# Reading an antibody interface, one substitution at a time

The target is MIP18 family-like domain-containing protein, from bacteria.

Target sequence: MTREEVYQAIEKVEHPEIAATLVELGMILDISVQGQTATVAMALPTLGIPEMVQVALSDSLRQPIENLGLKMEVEFFEMTDQAKNNFFQMAQARWKGSI

Starting antibody, each chain numbered sequentially from its first residue: VH: EVQLVESGGGLVKPGGSLRLSCAASGFEFKGSFLHWVRQAPGKGLEWVSSIYGGGDNAYYADSVKGRFTISRDNSGNSLFLQMNSLRVEDTAVYYCARSNYRLEGNSLVYTIANWGQGTLVTVSS VL: QSVLTQTPSASGTPGQRVTISCSGSRSNIGLYDVYWFQQFPGAAPQLLIYRDDERRSGVPARFSGSKSDTSASLAISGLRSEDEAHYYCAAWDRSLNELVFGGGTKVTVL

The predicted pose of the binder on its target:
């Protein structure tokens, strides 16, 4: 499996609380494939959220990646200031939840 | 208006079982973290369990692992707590609570803002 | 028993300032946001402070939160009789992978 095949498998996965894909939100920084493992580098607007919430955000990527016969690993990074601005503009426009 | 309403509490003997329910409204249920937090009479708050999504991300306090099961029905906007092998020390008011992200300017804030009024579970011989 | 340590009680007369402390560790307060809850007798807890020092909408400005290293504080200035309640700090804990609470502080208005 190639990096491009993993990207195609996950490119339409949406954020649980924002009507946008993780890719559109700038949350997918990189994908690497080595052996039977796909490692996804994810960007978050903050790393100060609980680990269980961070894991839940990545959980929707697992099924598409495992359907390719790969084990998923994820690394979390903080967004740059420009990426945060783009993220929050889209989040404000497309927020699914109340409050 | 966000609402969380617990039910299913009552009196049960040690070793027995109860199923608690929490009916939810006023928010996007399937994208929320939901929690059970309990408070023994005259005591402080104790986190019991949390769940996200379809139940693959369920978490438990060590004191209830193996005895309690958290679950949710996203089509019915309901949270559940199945409590088995109940002990006297499980006697408490059980609260349903919700965490959510909130946008505040250019910040994404994670809060635990919404609580139900609780349901009393009494475990006594 | 509580992962976060609070003094069990505090008191003041109307108009005074009361400070409630909450002591944690690098696995909780040192990494994650601190929450403060107010609980009146017979009622559910209500969120008062989040993200260490942010007041929930509708909470009077006389309530303020702060954090330094692994400890947090809630201050009530201009104490009023309606402030008589239990106050709980809370934070997520990385080592336990749990939400942890302080033991609570009963504030009495004399």
């Amino acid at each position: 499996m190639t990096r491009e095949e993993v990207y195609q498998a996950i490119e339409k996965v949406e954020h649980p609380e924002i009507a946008a894909t993780l890719v559109e939100l700038g949350m997918i920084l990189d994908i690497s494939v080595q052996g039977q493992t796909a490692t996804v580098a994810m960007a978050l607007p903050t790393l100060g959220i609980p680990e269980m919430v961070q894991v839940a955000l990545s959980d929707s990527l697992r099924q598409p990646i495992e359907n390719l016969g790969l084990k998923m690993e994820v690394e979390f990074f903080e967004m740059t200031d420009q990426a945060k601005n783009n993220f929050f503009q889209m989040a404000q426009a497309r927020w699914k939840g109340s409050i | 208006e966000v609402q969380l309403v617990e039910s299913g509490g009552g009196l049960v003997k040690p070793g027995g079982s109860l199923r608690l329910s929490c009916a939810a409204s006023g928010f996007e249920f399937k994208g929320s973290f939901l929690h059970w937090v309990r408070q023994a009479p005259g005591k402080g708050l104790e986190w019991v369990s949390s769940i996200y999504g379809g139940g693959d991300n369920a978490y438990y306090a060590d004191s209830v692992k193996g005895r309690f099961t958290i679950s949710r029905d996203n089509s019915g906007n309901s949270l559940f707590l199945q409590m088995n092998s109940l002990r006297v020390e499980d006697t408490a008011v059980y609260y349903c609570a919700r965490s959510n992200y909130r946008l505040e300017g250019n910040s994404l804030v994670y809060t635990i803002a919404n609580w139900g009024q609780g349901t009393l579970v009494t475990v006594s011989s | 028993q509580s992962v976060l340590t609070q003094t069990p009680s505090a008191s003041g007369t109307p108009g005074q300032r009361v400070t409630i402390s909450c002591s944690g560790s690098r696995s909780n307060i040192g990494l994650y946001d601190v929450y403060w809850f107010q609980q009146f007798p017979g009622a559910a807890p209500q969120l008062l402070i989040y993200r260490d020092d942010e007041r929930r909408s509708g909470v009077p400005a006389r309530f303020s939160g702060s954090k330094s290293d692994t400890s947090a504080s809630l201050a009530i200035s201009g104490l009023r009789s309606e402030d008589e309640a239990h106050y709980y700090c809370a934070a997520w804990d990385r080592s336990l992978n749990e939400l942890v609470f302080g033991g609570g502080t009963k504030v009495t208005v004399l």

Every structure and every binding outcome described here is computed; none has been measured.

## Heavy-chain CDR-H1 and CDR-H2

What happens when heavy-chain F33->Y/S50->F/T111->V enters the starting design? The trio is predicted to be helpful, and all three substitutions are carried into the template. In CDR-H1, F33 lies against target M52, V53 and A56. Y33 gives up M52 but keeps the other two, and its side chain hydrogen-bonds to the backbone of V53 and L57. In CDR-H2, S50 only grazes M52, while F50 packs against M52 and V53. V111, like T111, has no steady contact. A likely reason is that a large aromatic at 50 suits this hydrophobic stretch better than a small polar serine, though the trial cannot divide the credit.

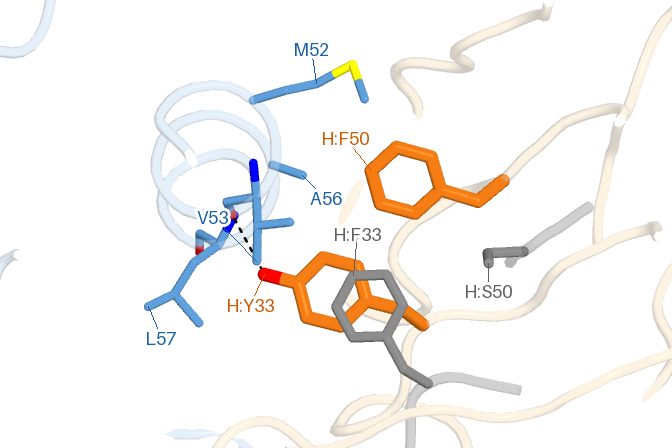
Heavy-chain F33->Y/S50->F near target M52, V53, A56 and L57, with old side chains gray, new ones orange and target residues blue. Here and below, any dashes link polar atoms that lie close in one sampled model; the description keeps to bonds found in a majority of the models.

## Heavy-chain CDR-H3, from edge to center

Does the charge at the start of CDR-H3 matter? Consider heavy-chain R98->D alone. It is predicted to be harmless, about level with the template, which stays as it was. The binder's R98 hydrogen-bonds to the target's S98, and D98 makes no steady contact. Elsewhere, heavy-chain N57 gains packing on V55 and Y101 gains packing on V53, which may offset the loss.

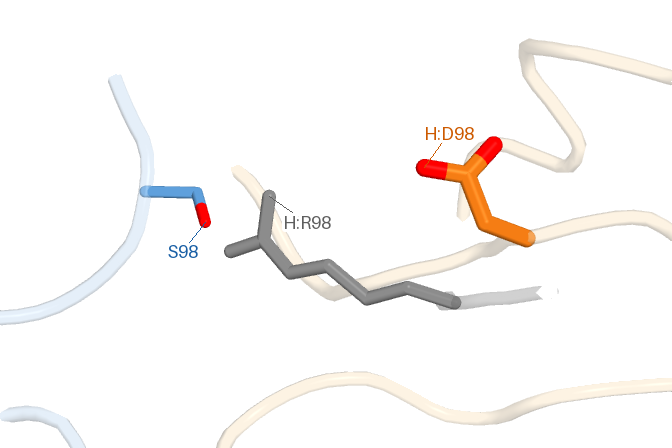
Heavy-chain R98->D near target S98.

And if heavy-chain E28->D/Y110->Q is tried? This pair is expected to hurt badly, so the template is unchanged. E28, in CDR-H1, has no steady contact to lose. Y110, in CDR-H3, packs against target I49 and V53. With the pair in place, the predicted complex no longer settles into a trustworthy arrangement, so the new contacts cannot be read. Glutamine lacks an aromatic ring and is polar, which probably makes it a poor partner for those hydrophobic residues.

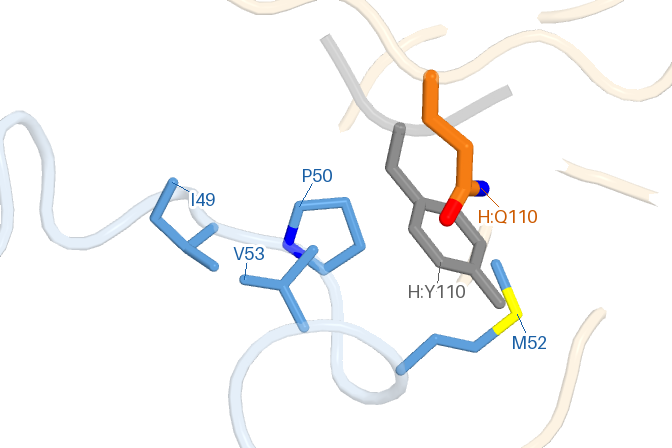
Heavy-chain Y110->Q near target I49, P50, M52 and V53.

## CDR-H1 and CDR-H2, with a return to position 110

Can CDR-H2 take more polar side chains, as in heavy-chain G26->S/F50->Y/Y59->R? The combination is expected to hurt, and the template stands. Position 26 makes no steady contact either way. Y50 keeps M52 but loses V53, and R59 trades Y59's packing on M52 for a slight touch on V55. Heavy-chain Y33 loses its hydrogen bond to the V53 backbone, and light-chain W92 loses V53. New packing by heavy-chain Y101 on V53 and Y110 on M52 does not make up for this. A charged arginine is probably a weaker match for M52 than tyrosine's ring.

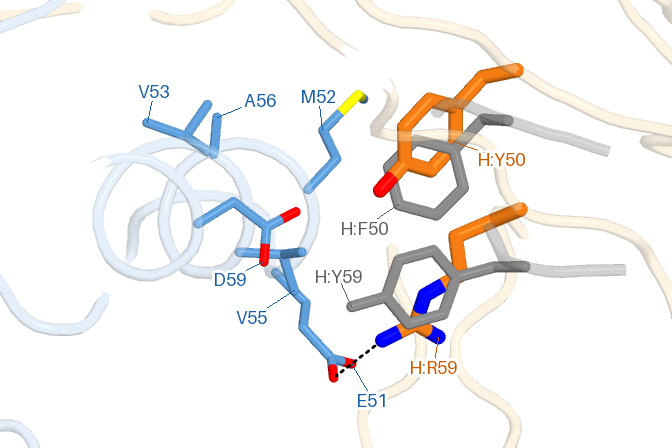
Heavy-chain F50->Y/Y59->R near target E51, M52, V53, V55, A56 and D59.

What if the charge at 59 is negative instead, in heavy-chain G26->D/Y59->D? This too is predicted to be harmful, and neither substitution is kept. D26 still has no steady contact, and D59 of the binder still packs on M52. The visible loss is again Y33's hydrogen bond to the V53 backbone. Aspartate is smaller than tyrosine as well as charged, so it likely offers M52 less, but the pair leaves some doubt.

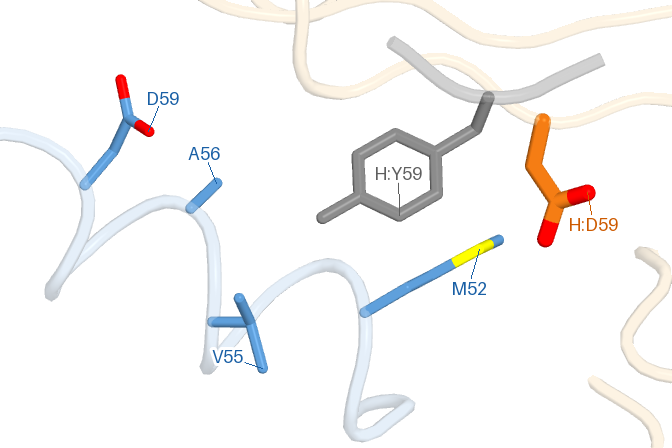
Heavy-chain Y59->D near target M52, V55, A56 and D59.

Would histidine serve at 110, in heavy-chain F27->I/Y110->H? The pair is predicted to be harmless, neither better nor worse than the template, which is retained. I27 loses only F27's faint touch on target S98. H110 keeps V53 but lets go of I49, and heavy-chain N106 loses its packing on F88. Histidine is polar but still aromatic, which may be why it is tolerated where glutamine came with a large loss.

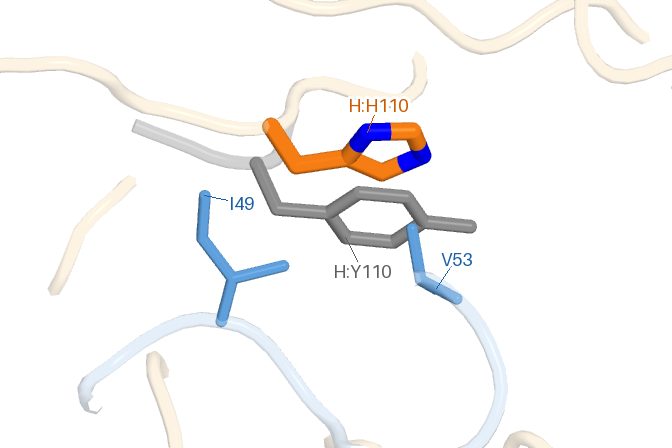
Heavy-chain Y110->H near target I49 and V53.

## Heavy-chain positions 101 and 108

How does the middle of CDR-H3 respond to heavy-chain Y101->L/L108->T? The pair is predicted to be helpful, and both substitutions join the template. Y101 packs on I49 and L57; L101 packs on E17, V53 and L57. L108 packs on F87, F88 and W95, whereas T108 makes only light contacts. Around them, heavy-chain H35 gains M52, Y110 gains P50 and light-chain Y32 gains E51, while heavy-chain Y33 loses its hydrogen bond to V53 and light-chain W92 loses V53. Since 108 loses packing, the benefit more plausibly comes from 101, but this trial cannot prove it.

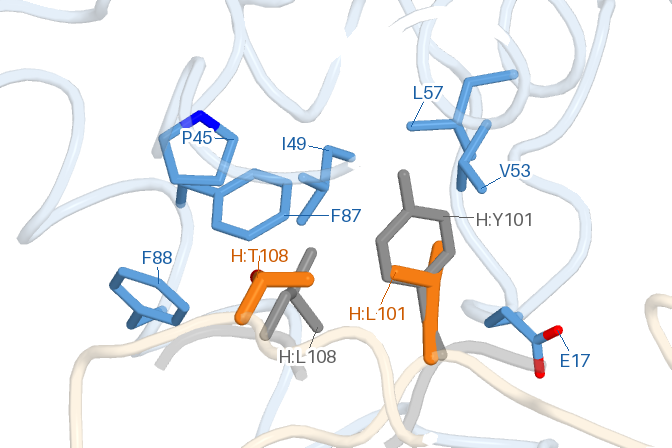
Heavy-chain Y101->L/L108->T near target E17, P45, I49, V53, L57, F87 and F88.

So what does heavy-chain L101->Y do by itself? It is expected to hurt greatly, and L101 stays. Y101 now makes only glancing contacts with E17, I49, Q54, L57 and W95. Heavy-chain H35 loses M52, Y110 loses P50 and light-chain Y32 loses E51; new packing by light-chain Y32 on I49 and N97 on M52 does not compensate. The smaller, fully hydrophobic leucine probably suits V53 and L57 better than tyrosine does.

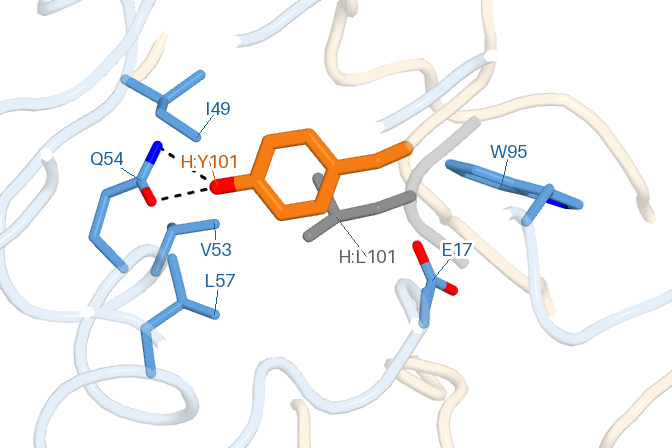
Heavy-chain L101->Y near target E17, I49, V53, Q54, L57 and W95.

## Both chains around the M52 helix and its loop

What follows from combining heavy-chain F50->L/N57->H/N106->T with light-chain Y32->F? The set is predicted to be very harmful, and none of it is kept. H57 preserves N57's hydrogen bond and packing with target D59, and T106 still packs on F88. L50, however, keeps M52 and loses V53. In CDR-L1, F32 gives up Y32's hydrogen bond and packing with E51 for packing on I49 and P50. Light-chain D33 also loses its contacts with G48, and heavy-chain H35 loses M52. Without tyrosine's hydroxyl, F32 is probably a poorer partner for the charged E51, but the blame cannot be assigned to one position.

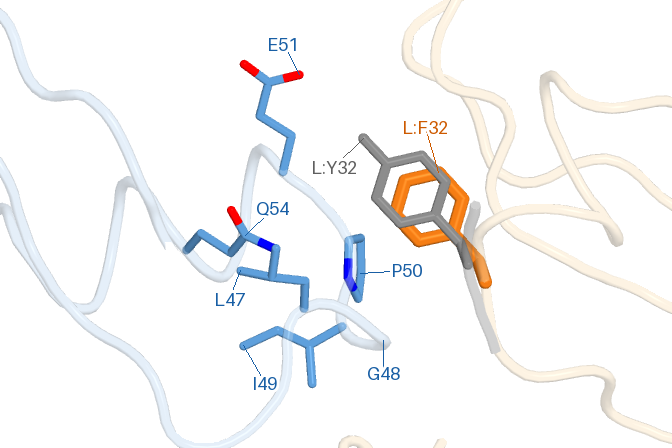
Light-chain Y32->F near target L47, G48, I49, P50, E51 and Q54.

Is the hydrogen bond at 57 worth keeping? Heavy-chain N57->L tests it alone. The substitution is predicted to be helpful, and L57 enters the template. N57 hydrogen-bonds to and packs on target D59; L57 leaves D59 and packs on V55 and A56. Heavy-chain F50 loses V53 along the way. Leucine's hydrophobic side chain likely matches V55 and A56 better than asparagine could.

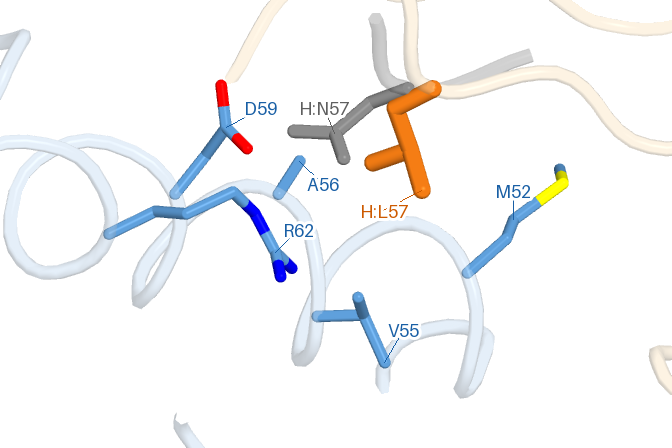
Heavy-chain N57->L near target M52, V55, A56, D59 and R62.

Would a large aromatic help near the target's end, through heavy-chain R102->W? It is expected to hurt, and R102 remains. R102 lightly touches W95 and I99, while W102 packs firmly on both. Heavy-chain H35 loses M52, but the contacts as a whole do not explain the decline.

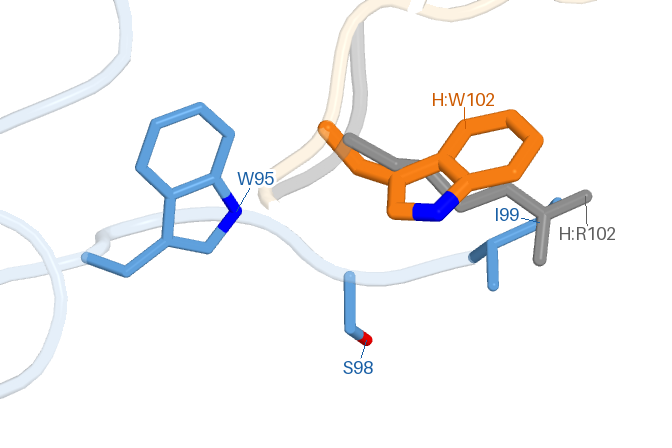
Heavy-chain R102->W near target W95, S98 and I99.

Can a salt bridge pay its way, in heavy-chain Y52->R/L101->Y with light-chain L31->D? The trio is predicted to be very harmful, and the template holds. R52 forms a salt bridge with target D59 but abandons A56. Y101 exchanges E17 and V53 for Q54, and D31 barely meets G48. The whole binding arrangement shifts, and heavy-chain L57 loses V55 and A56. The new charge pairing probably does not repay the lost hydrophobic packing, though L101->Y is already harmful alone.

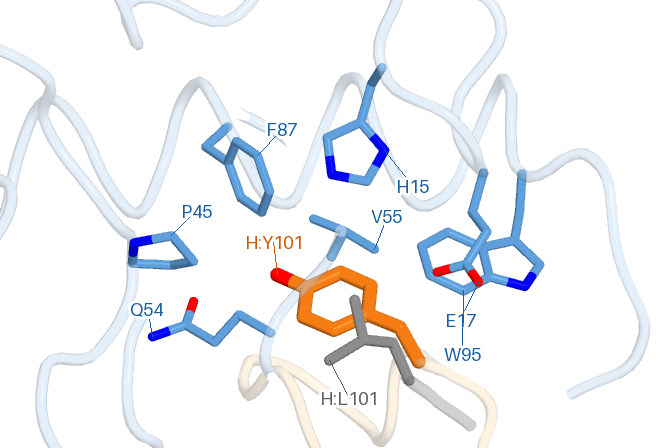
Heavy-chain L101->Y near target H15, E17, P45, Q54, V55, F87 and W95.

What about larger side chains in both chains: heavy-chain T108->L/Y110->W with light-chain D33->Y/Y35->M? The set is predicted to be helpful, and all four substitutions are carried forward. L108 turns T108's light touches into packing on P45, F88 and W95. W110 keeps I49, P50 and V53 and adds M52. Light-chain Y33 retains D33's contacts with G48 and adds a hydrogen bond to T46; M35 loses a faint touch on P50. Heavy-chain N106 also gains a hydrogen bond to Q92. Tryptophan's larger aromatic surface may cover this hydrophobic patch better, but the credit is shared.

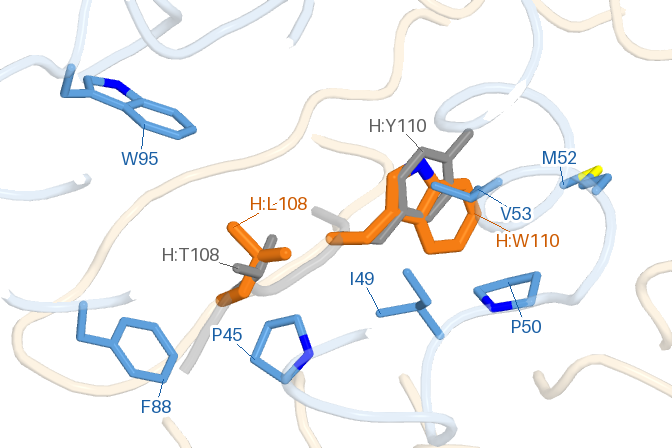
Heavy-chain T108->L/Y110->W near target P45, I49, P50, M52, V53, F88 and W95.

Does the new template tolerate heavy-chain F50->S/L101->Y? The pair is expected to hurt, so F50 and L101 stay. S50 still packs on M52, and Y101 packs on more of the target than L101 does, reaching E17, I49 and V53 besides L57. Against that, heavy-chain R98 loses its hydrogen bond to target S98, and W110 loses I49. These contacts do not clearly account for the result.

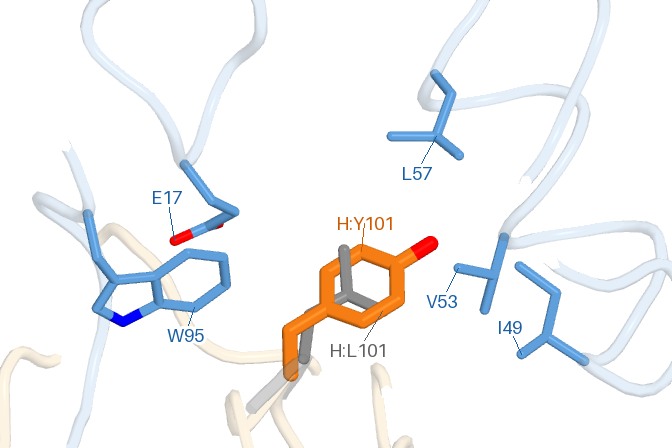
Heavy-chain L101->Y near target E17, I49, V53, L57 and W95.

Could a leucine replace the tryptophan, in heavy-chain S107->Y/W110->L? This is predicted to be very harmful, and neither is kept. Y107 merely brushes F88, as S107 does. L110 holds only P50, losing I49, M52 and V53. Heavy-chain N100 loses S98, N106 loses its hydrogen bond to Q92, and light-chain Y32 loses E51. Leucine, smaller and without a ring, probably cannot cover the patch.

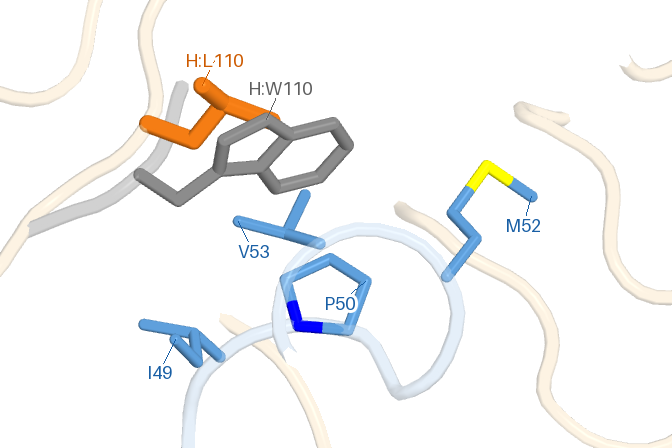
Heavy-chain W110->L near target I49, P50, M52 and V53.

## The overall best design

The best design is the template set by T108->L/Y110->W with light-chain D33->Y/Y35->M, on top of the earlier gains. It is predicted to be far better than the start.

Final antibody: VH: EVQLVESGGGLVKPGGSLRLSCAASGFEFKGSYLHWVRQAPGKGLEWVSFIYGGGDLAYYADSVKGRFTISRDNSGNSLFLQMNSLRVEDTAVYYCARSNLRLEGNSLVWVIANWGQGTLVTVSS VL: QSVLTQTPSASGTPGQRVTISCSGSRSNIGLYYVMWFQQFPGAAPQLLIYRDDERRSGVPARFSGSKSDTSASLAISGLRSEDEAHYYCAAWDRSLNELVFGGGTKVTVL

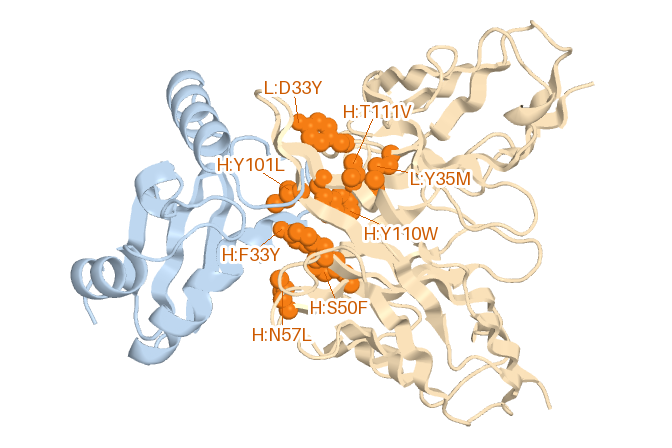
The whole final complex, with the target pale blue, the binder pale orange and the side chains that differ from the start shown as orange spheres.

## What this target wants from a binder

The predictions favor a broad hydrophobic surface against the target's I49 to L57 stretch, with polar contacts at its edges.

In the heavy chain, leucine is favored at 101 and 57; single substitutions support both. At 110 an aromatic is favored, with tryptophan in the best design; glutamine and leucine each came with large predicted losses, always alongside another change. Phenylalanine at 50 and tyrosine at 59 are the safer choices, though neither was tested alone. Leucine at 108 packs well on P45, F88 and W95, but its own effect is unresolved.

In the light chain, tyrosine at 32 can serve both the G48 to P50 loop and E51, and tyrosine at 33 adds T46; both lessons come from combined changes. Heavy-chain L103, packed on F88, A91, Q92 and W95, and light-chain W92, on P50, E51 and M52, were never varied, so keeping them is simply prudent.

Best avoided are charges at heavy-chain 59, tyrosine at 101 and tryptophan at 102. Nor should contacts be taken at face value: losing R98's hydrogen bond is predicted to be harmless, while W102 packs more and is still expected to hurt.